The target is a dynein light chain from Cyclophyllidea.

Target sequence: MMNQRSAYVSDMEPTPRVFMVEKTDFRGKQRSRVMDDIRKCIIDHQSEDGDSQRDLAHDLKEMMDEHYGRYWHVIVGTDYSAFMSYCPGSYIQASYGDLVVLLFRLG

Starting nanobody, with both chains numbered sequentially: DVQLVESGGGSVQAGGSLRLSCAASGRSISDLVFAWFRQAPGKEREFVVAIRNKFGRISYADSVKGRFTISVDNAKDTVYLQMNSLKPEDTAVYYCAASKYWTKDEENVDYWGLGTQVTVSS

Predicted structure:
Amino acid sequence: MMNQRSAYVSDMEPTPRVFMVEKTDFRGKQRSRVMDDIRKCIIDHQSEDGDSQRDLAHDLKEMMDEHYGRYWHVIVGTDYSAFMSYCPGSYIQASYGDLVVLLFRLG
Amino acid sequence: DVQLVESGGGSVQAGGSLRLSCAASGRSISDLVFAWFRQAPGKEREFVVAIRNKFGRISYADSVKGRFTISVDNAKDTVYLQMNSLKPEDTAVYYCAASKYWTKDEENVDYWGLGTQVTVSS
């Protein structure tokens, strides 16, 4: 993942945040559905009144457990590296601006 | 299978205070997000405040910040809304709400109470 260089530009125009799927082994219409579900969950958690990456990770896990089989694991952050084994068809990594979410099953 | 029952509504003069209660019953209620919404006559229902006690997360609508305080009594499974410095604009039916996931959108609420009337006179 890209390292964020410290910037001293104080009047830079805001960059619109974009939801992107960086890597997944979901396919077909289930891929589209899981992308939409993850995107909605991330957007629902975007709040000026206190943001909780832990709360987002919790809800992503619960949603995935409910709709895509149980035993999902979720990592949320902005600056990390990860490498893991996972079940086929059970991996998705997505970003929203600097935020990176990584979801996978071991199961 | 979650039921929400509001109480504590009534009439009060501007500048006064009221405390609303929402008694929750059912399974797994300690993990829910609780919220208050309100609907003034002739207006759409609007978000007031949400709390997820498990994570210490509270978010207030700008119009009530500093005047309203939400809290949860887990021993009684009751959510409270302390409303201070009330204004005529706060006149509405207040609804207790609960959801599985964090949300401020009424369309994502899983459980609704029947509402309690709050009337603030000039």

All structures and effects on binding described here are computer predictions, not measurements.

## Variant 1

K54R+I58H+S59L, all in CDR2, is predicted to destabilize the complex severely, leaving no reliable pose. The binder's Lys54 and Ile58 only graze the target's His58 and Asp49, respectively, while Ser59 hydrogen-bonds to Asp49. Leucine cannot make that bond, but the three effects are inseparable. The starting design remains the parent sequence, which changes only when a variant beats it.

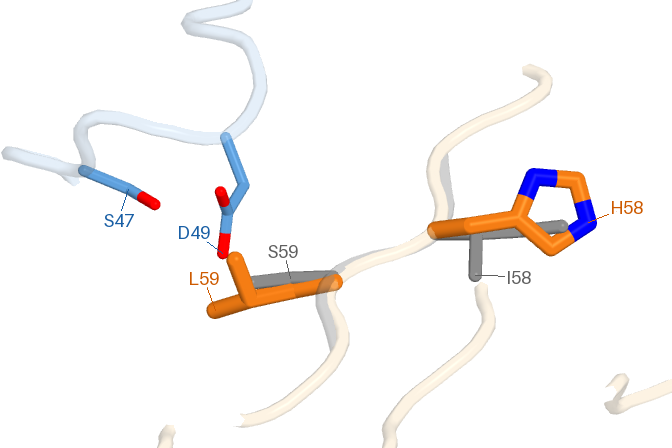
S59L and I58H overlaid on the parent's pose near target Ser47 and Asp49, with old side chains gray, new ones orange and target residues blue. Here and below, any dashes link polar atoms that lie close in one sampled model; only those that persist from model to model count as bonds in the text.

## Variant 2

R57A+K100T+N108Y falls far behind the parent in silico, with no dependable placement. In CDR2, Arg57 hydrogen-bonds to target His45, packs against Ser52 and forms a salt bridge with Asp55. In CDR3, Lys100 pairs with target Glu66, and Asn108 hydrogen-bonds to Lys40. Removing two positive charges facing acidic residues is a plausible cause.

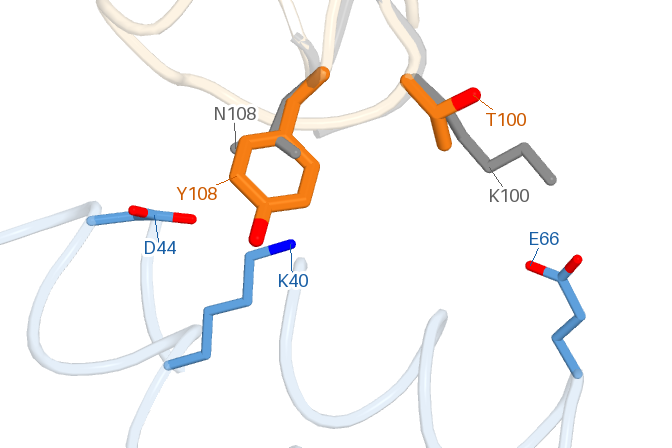
N108Y and K100T overlaid on the parent's pose beside target Lys40, Asp44 and Glu66.

## Variant 3

Y101F+K104T+D105R, all in CDR3, is predicted to stabilize the complex. Phe101 gives up tyrosine's hydrogen bond to target Glu66 but still rests against Asp59, Glu62 and Met63. Thr104 loses lysine's salt bridge to target Asp49. Arg105 forms a new one with Asp44, where the old aspartate had no lasting contact. This charge reversal may outweigh the losses, though it is not tested alone. All three swaps enter the parent sequence.

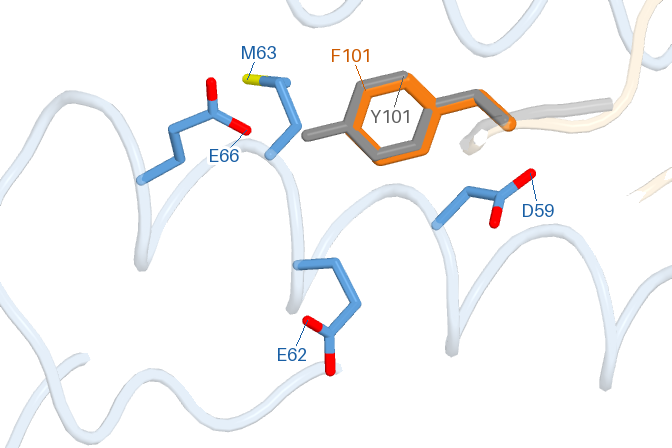
Y101F beside target Asp59, Glu62, Met63 and Glu66.

## Variant 4

F55Y+S59A+W102M underperforms badly in silico, and its pose is uncertain. The parent's Phe55 lies against target Arg54, Asp55 and His58, while Trp102 packs against His45 and hydrogen-bonds through its backbone to Asp59. Methionine keeps that backbone but lacks the broad ring, which may matter. The added hydroxyl at 55 and the one removed at 59 could also contribute.

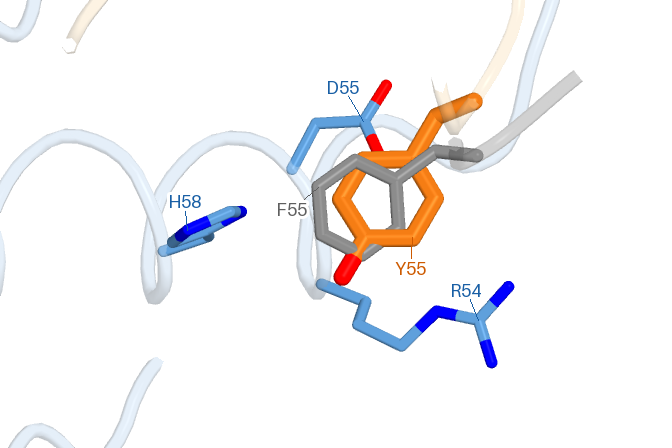
F55Y beside target Arg54, Asp55 and His58.

## Variant 5

With R52H+F55H+R57S, the complex is predicted to be far less stable, and no clear binding mode emerges. The binder's Arg52 forms salt bridges with target Asp55 and Asp59, and Arg57 also pairs with Asp55. Histidine and serine are shorter and largely or wholly uncharged, so this acidic patch probably loses its partners. His55 also makes a packing position more polar.

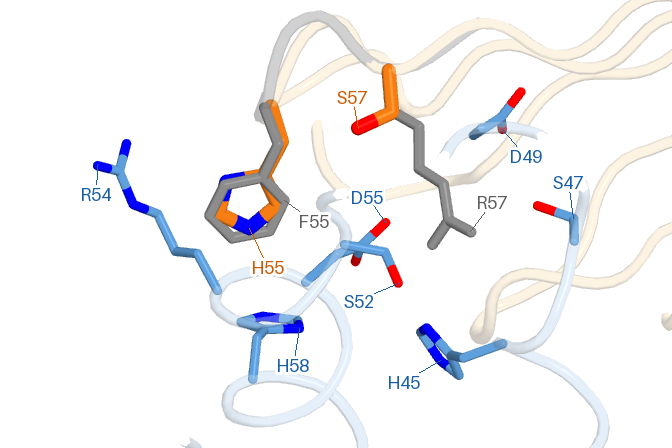
R57S and F55H overlaid on the parent's pose near target His45, Ser52, Arg54, Asp55 and His58.

## Variant 6

S59E+K100S+F101D performs much worse in silico and yields no trustworthy pose. Glutamate replaces the serine bonded to target Asp49, aspartate replaces the ring against Asp59, Glu62 and Met63, and the salt bridge to Glu66 loses its lysine. Each swap makes the binder more negative opposite acidic residues, so repulsion is a likely factor.

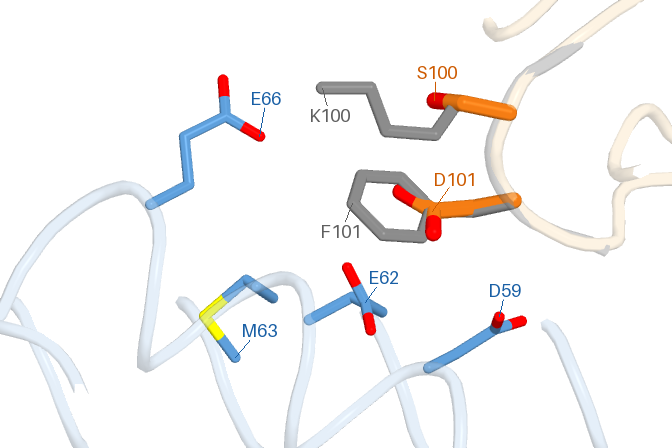
F101D and K100S overlaid on the parent's pose near target Asp59, Glu62, Met63 and Glu66.

## Variant 7

Strong destabilization is predicted for F55W+F101L, which has no settled pose. Both side chains stay hydrophobic but change shape. Tryptophan may be too bulky beside target Arg54, Asp55 and His58, or leucine may cover the Met63 patch less well than a flat ring.

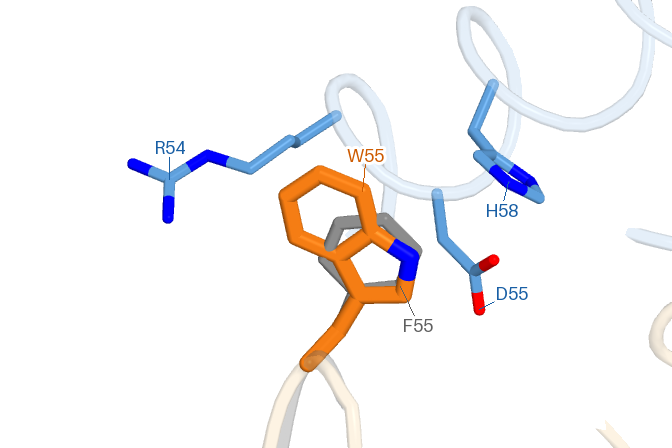
F55W overlaid on the parent's pose beside target Arg54, Asp55 and His58.

## Variant 8

I58T+F101Y+V109Y underperforms by a wide margin in silico, without a reliable placement. The binder's Ile58 only brushes target Asp49, Val109 has no persistent contact, and Tyr101 restores a residue that packed and hydrogen-bonded in the starting design. The contacts do not explain this result.

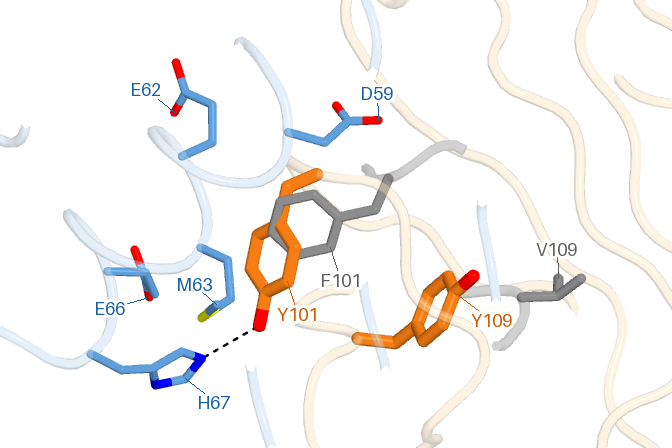
F101Y and V109Y near target Asp59, Glu62, Met63, Glu66 and His67.

## Variant 9

R52K+R57K is predicted to destabilize the complex greatly, leaving its geometry unresolved. Both positive charges survive, so charge alone appears insufficient. Arginine's flat guanidinium group reaches farther and can donate more hydrogen bonds than lysine's amine. At least one of these positions probably needs that to engage target His45, Asp55 or Asp59.

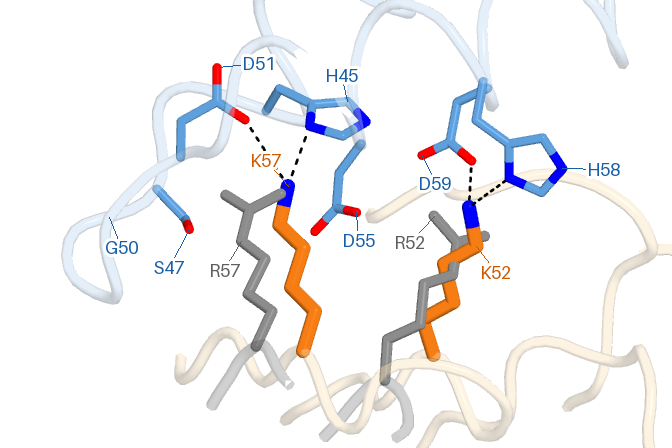
R57K and R52K near target His45, Asp55, His58 and Asp59.

## Variant 10

In silico, R52G+R105K+N108L trails the parent by far and finds no convincing pose. Glycine removes the side chain that bridges target Asp55 and Asp59. Both CDR3 swaps affect partners of target Asp44: lysine keeps the charge of Arg105 with different geometry, and leucine cannot replace the hydrogen bond from Asn108. Any of these could be costly.

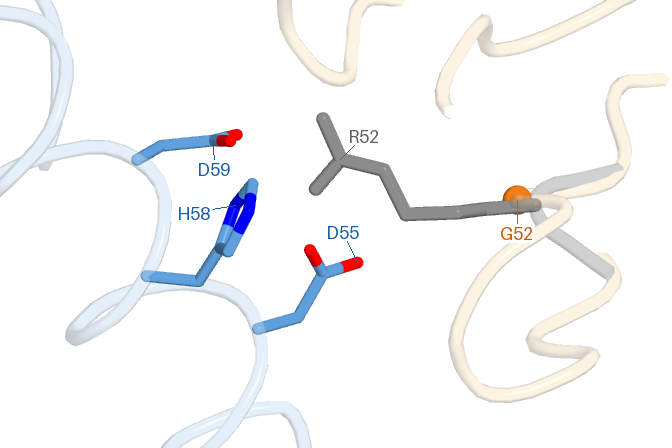
R52G overlaid on the parent's pose beside target Asp55, His58 and Asp59.

## Variant 11

S59A+N108S outperforms the parent in silico. Ala59 loses the hydrogen bond to target Asp49 and only skims it and Ser47. Ser108 hydrogen-bonds to both Lys40 and Asp44, where asparagine reached only Asp44. Nearby, the binder's Thr103 gains packing and a hydrogen bond with Asp44, and Arg105 now packs against Ile43. The smaller serine may let CDR3 settle against this helix, and the bond from Ser59 appears dispensable. Both swaps are carried forward.

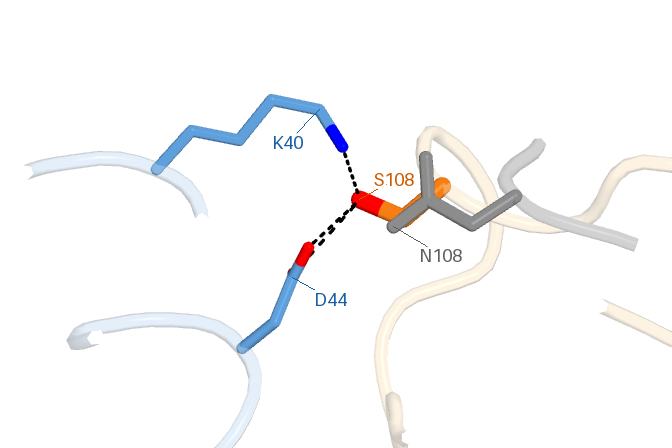
N108S beside target Lys40 and Asp44.

## Variant 12

A59K+W102Q+S108W is expected to destabilize the complex markedly, and no firm pose results. Glutamine removes the ring against target His45, tryptophan may crowd the site Ser108 occupies at Lys40 and Asp44, and lysine lengthens a side chain that scarcely touches the target. As in variant 4, replacing Trp102 accompanies a large loss, though again with other swaps.

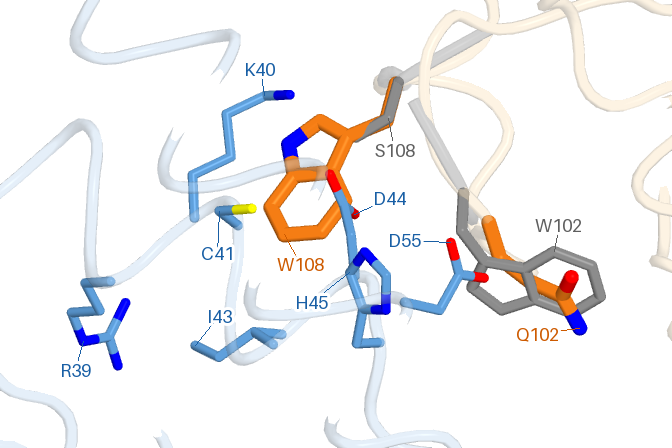
S108W and W102Q overlaid on the parent's pose near target Lys40, Ile43, Asp44, His45 and Asp55.

## Variant 13

R57I+F101D+T104Y does far worse in silico and cannot be placed with confidence. Isoleucine offers neither the hydrogen bonds of Arg57 to target His45 nor its salt bridge to Asp55. Asp101 again puts negative charge against acidic residues. These seem likelier causes than replacing Thr104, which only grazes target Asp44 and Gln46.

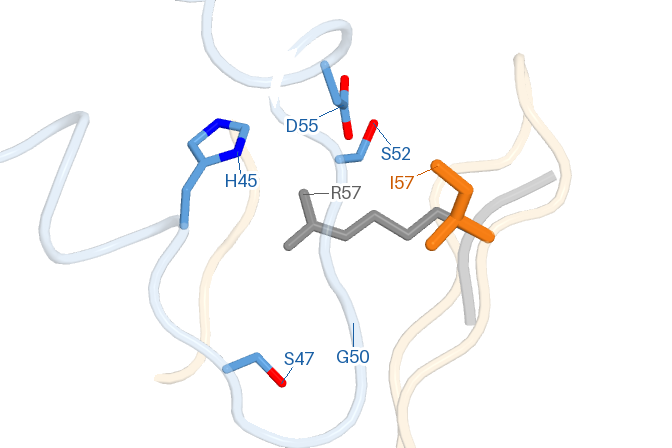
R57I overlaid on the parent's pose near target His45, Ser47, Gly50, Ser52 and Asp55.

## Variant 14

For F55W+F101L+S108T, the prediction is a much less stable complex with an uncertain pose. Threonine retains the hydroxyl that Ser108 offers target Lys40 and Asp44. The other two swaps already fared poorly in variant 7, so altered packing at 55 or 101 could suffice to explain the loss.

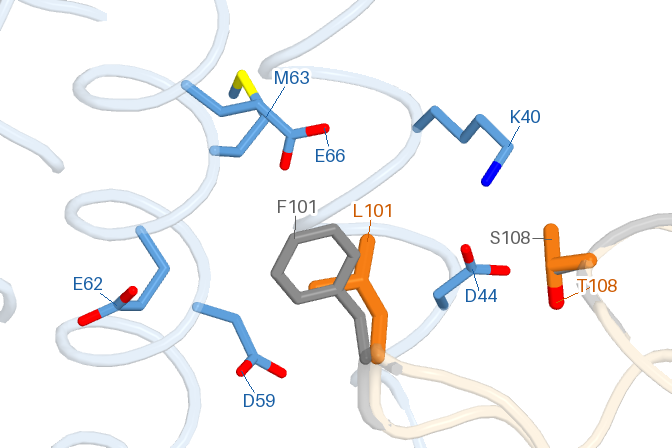
F101L and S108T overlaid on the parent's pose near target Lys40, Asp44, Asp59, Glu62, Met63 and Glu66.

## Variant 15

A59Y+K100R+S108A underperforms in silico. Tyr59 adds packing against target Asp49, Arg100 keeps the salt bridge to Glu66, and the binder's Lys54 gains a hydrogen bond to His58. However, Ala108 cannot bond to Lys40 or Asp44, Arg105 leaves Ile43, and Phe101 stops packing against Glu62. A looser CDR3 may outweigh the gains in CDR2.

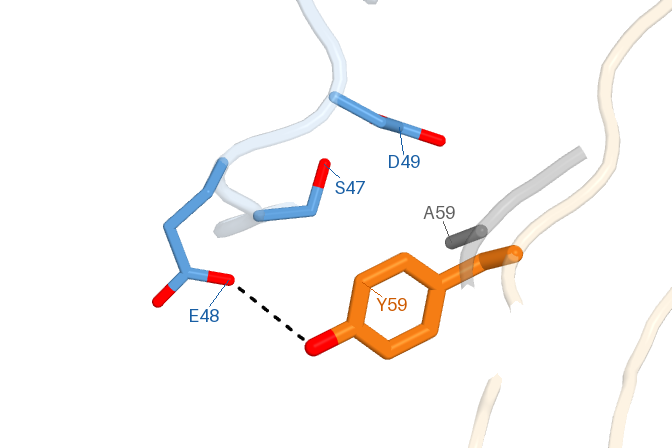
A59Y beside target Ser47, Glu48 and Asp49.

## Variant 16

The complex is predicted to be stabilized by I29V+F55M+E106A. Positions 29, in CDR1, and 106, in CDR3, have no lasting target contact before or after. Met55 keeps phenylalanine's packing against target Asp55 but loses His58. Meanwhile, Arg57 gains a hydrogen bond to the backbone of target Gly50, and Thr104 forms a backbone-to-backbone bond with Asp44. Flexible methionine may let the loops adjust, and removing Glu106 may ease repulsion from the acidic surface. The parent sequence takes on all three swaps.

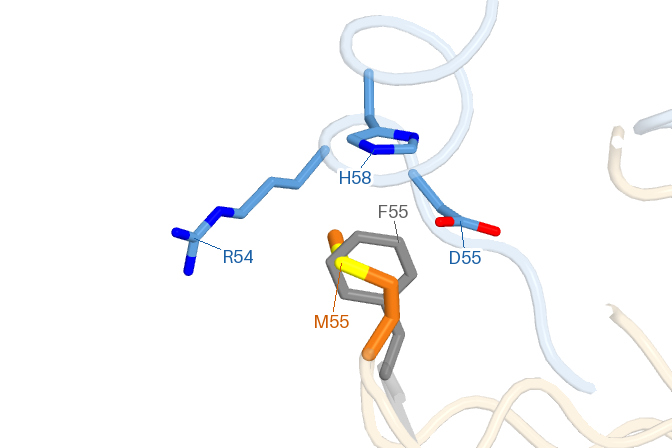
F55M beside target Arg54, Asp55 and His58.

## Variant 17

R57L+A59R+T103S underperforms heavily in silico. Leu57 still packs against target Asp55 but loses the salt bridge, the hydrogen bonds to His45 and Gly50, and the contact with Ser52. Arg59 bonds to the backbone of target Gln46, Met55 picks up Arg54, and Ser103 preserves threonine's contacts with Asp44. Yet Thr104 and Ser108 lose their bonds to Asp44, and Arg105 leaves Ile43. An arginine at 59 apparently cannot stand in for the one at 57.

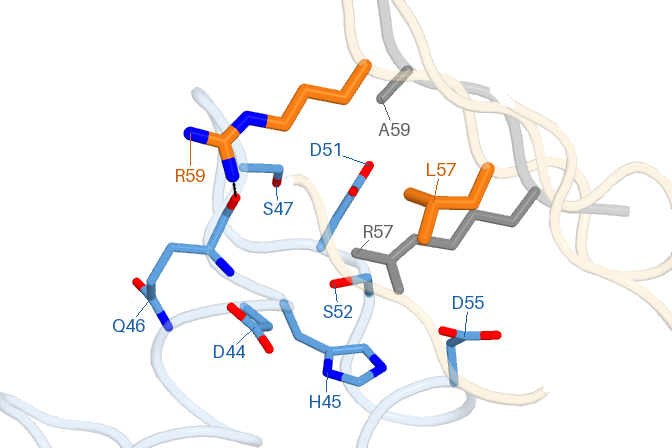
R57L and A59R near target Asp44, His45, Gln46, Ser52 and Asp55.

## What this target favors

Variant 16 is the best design, with a confidently modelled interface, and it far outperforms the start in silico. It carries I29V+F55M+S59A+Y101F+K104T+D105R+E106A+N108S.

Final sequence: DVQLVESGGGSVQAGGSLRLSCAASGRSVSDLVFAWFRQAPGKEREFVVAIRNKMGRIAYADSVKGRFTISVDNAKDTVYLQMNSLKPEDTAVYYCAASKFWTTRAESVDYWGLGTQVTVSS

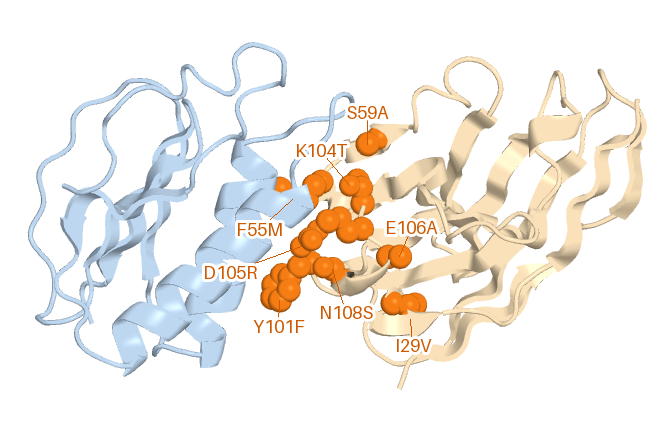
The final complex, with the target pale blue, the binder pale orange and side chains that differ from the start as orange spheres.

The predictions favor positive charge placed precisely against this acidic surface, although every swap was tested in combination. In CDR2, that means Arg52 against target Asp55 and Asp59, and Arg57 against Asp55, His45 and Gly50. In CDR3, Lys100 pairs with target Glu66 and Arg105 with Asp44. Small hydroxyl-bearing residues at 103 and 108, together with the backbone of Thr104, complete the network around Asp44.

The favored packing comes from Phe101 against the target's Met63 patch, Trp102 against His45 and Met55 against Asp55, with a small alanine at 59. The predictions argue against replacing Arg52 and Arg57, even with a pair of lysines, and against adding acidic residues to the binding face. Variants that remove the ring at 101 or 102, or put bulky side chains at 108 or tryptophan at 55, also fare poorly.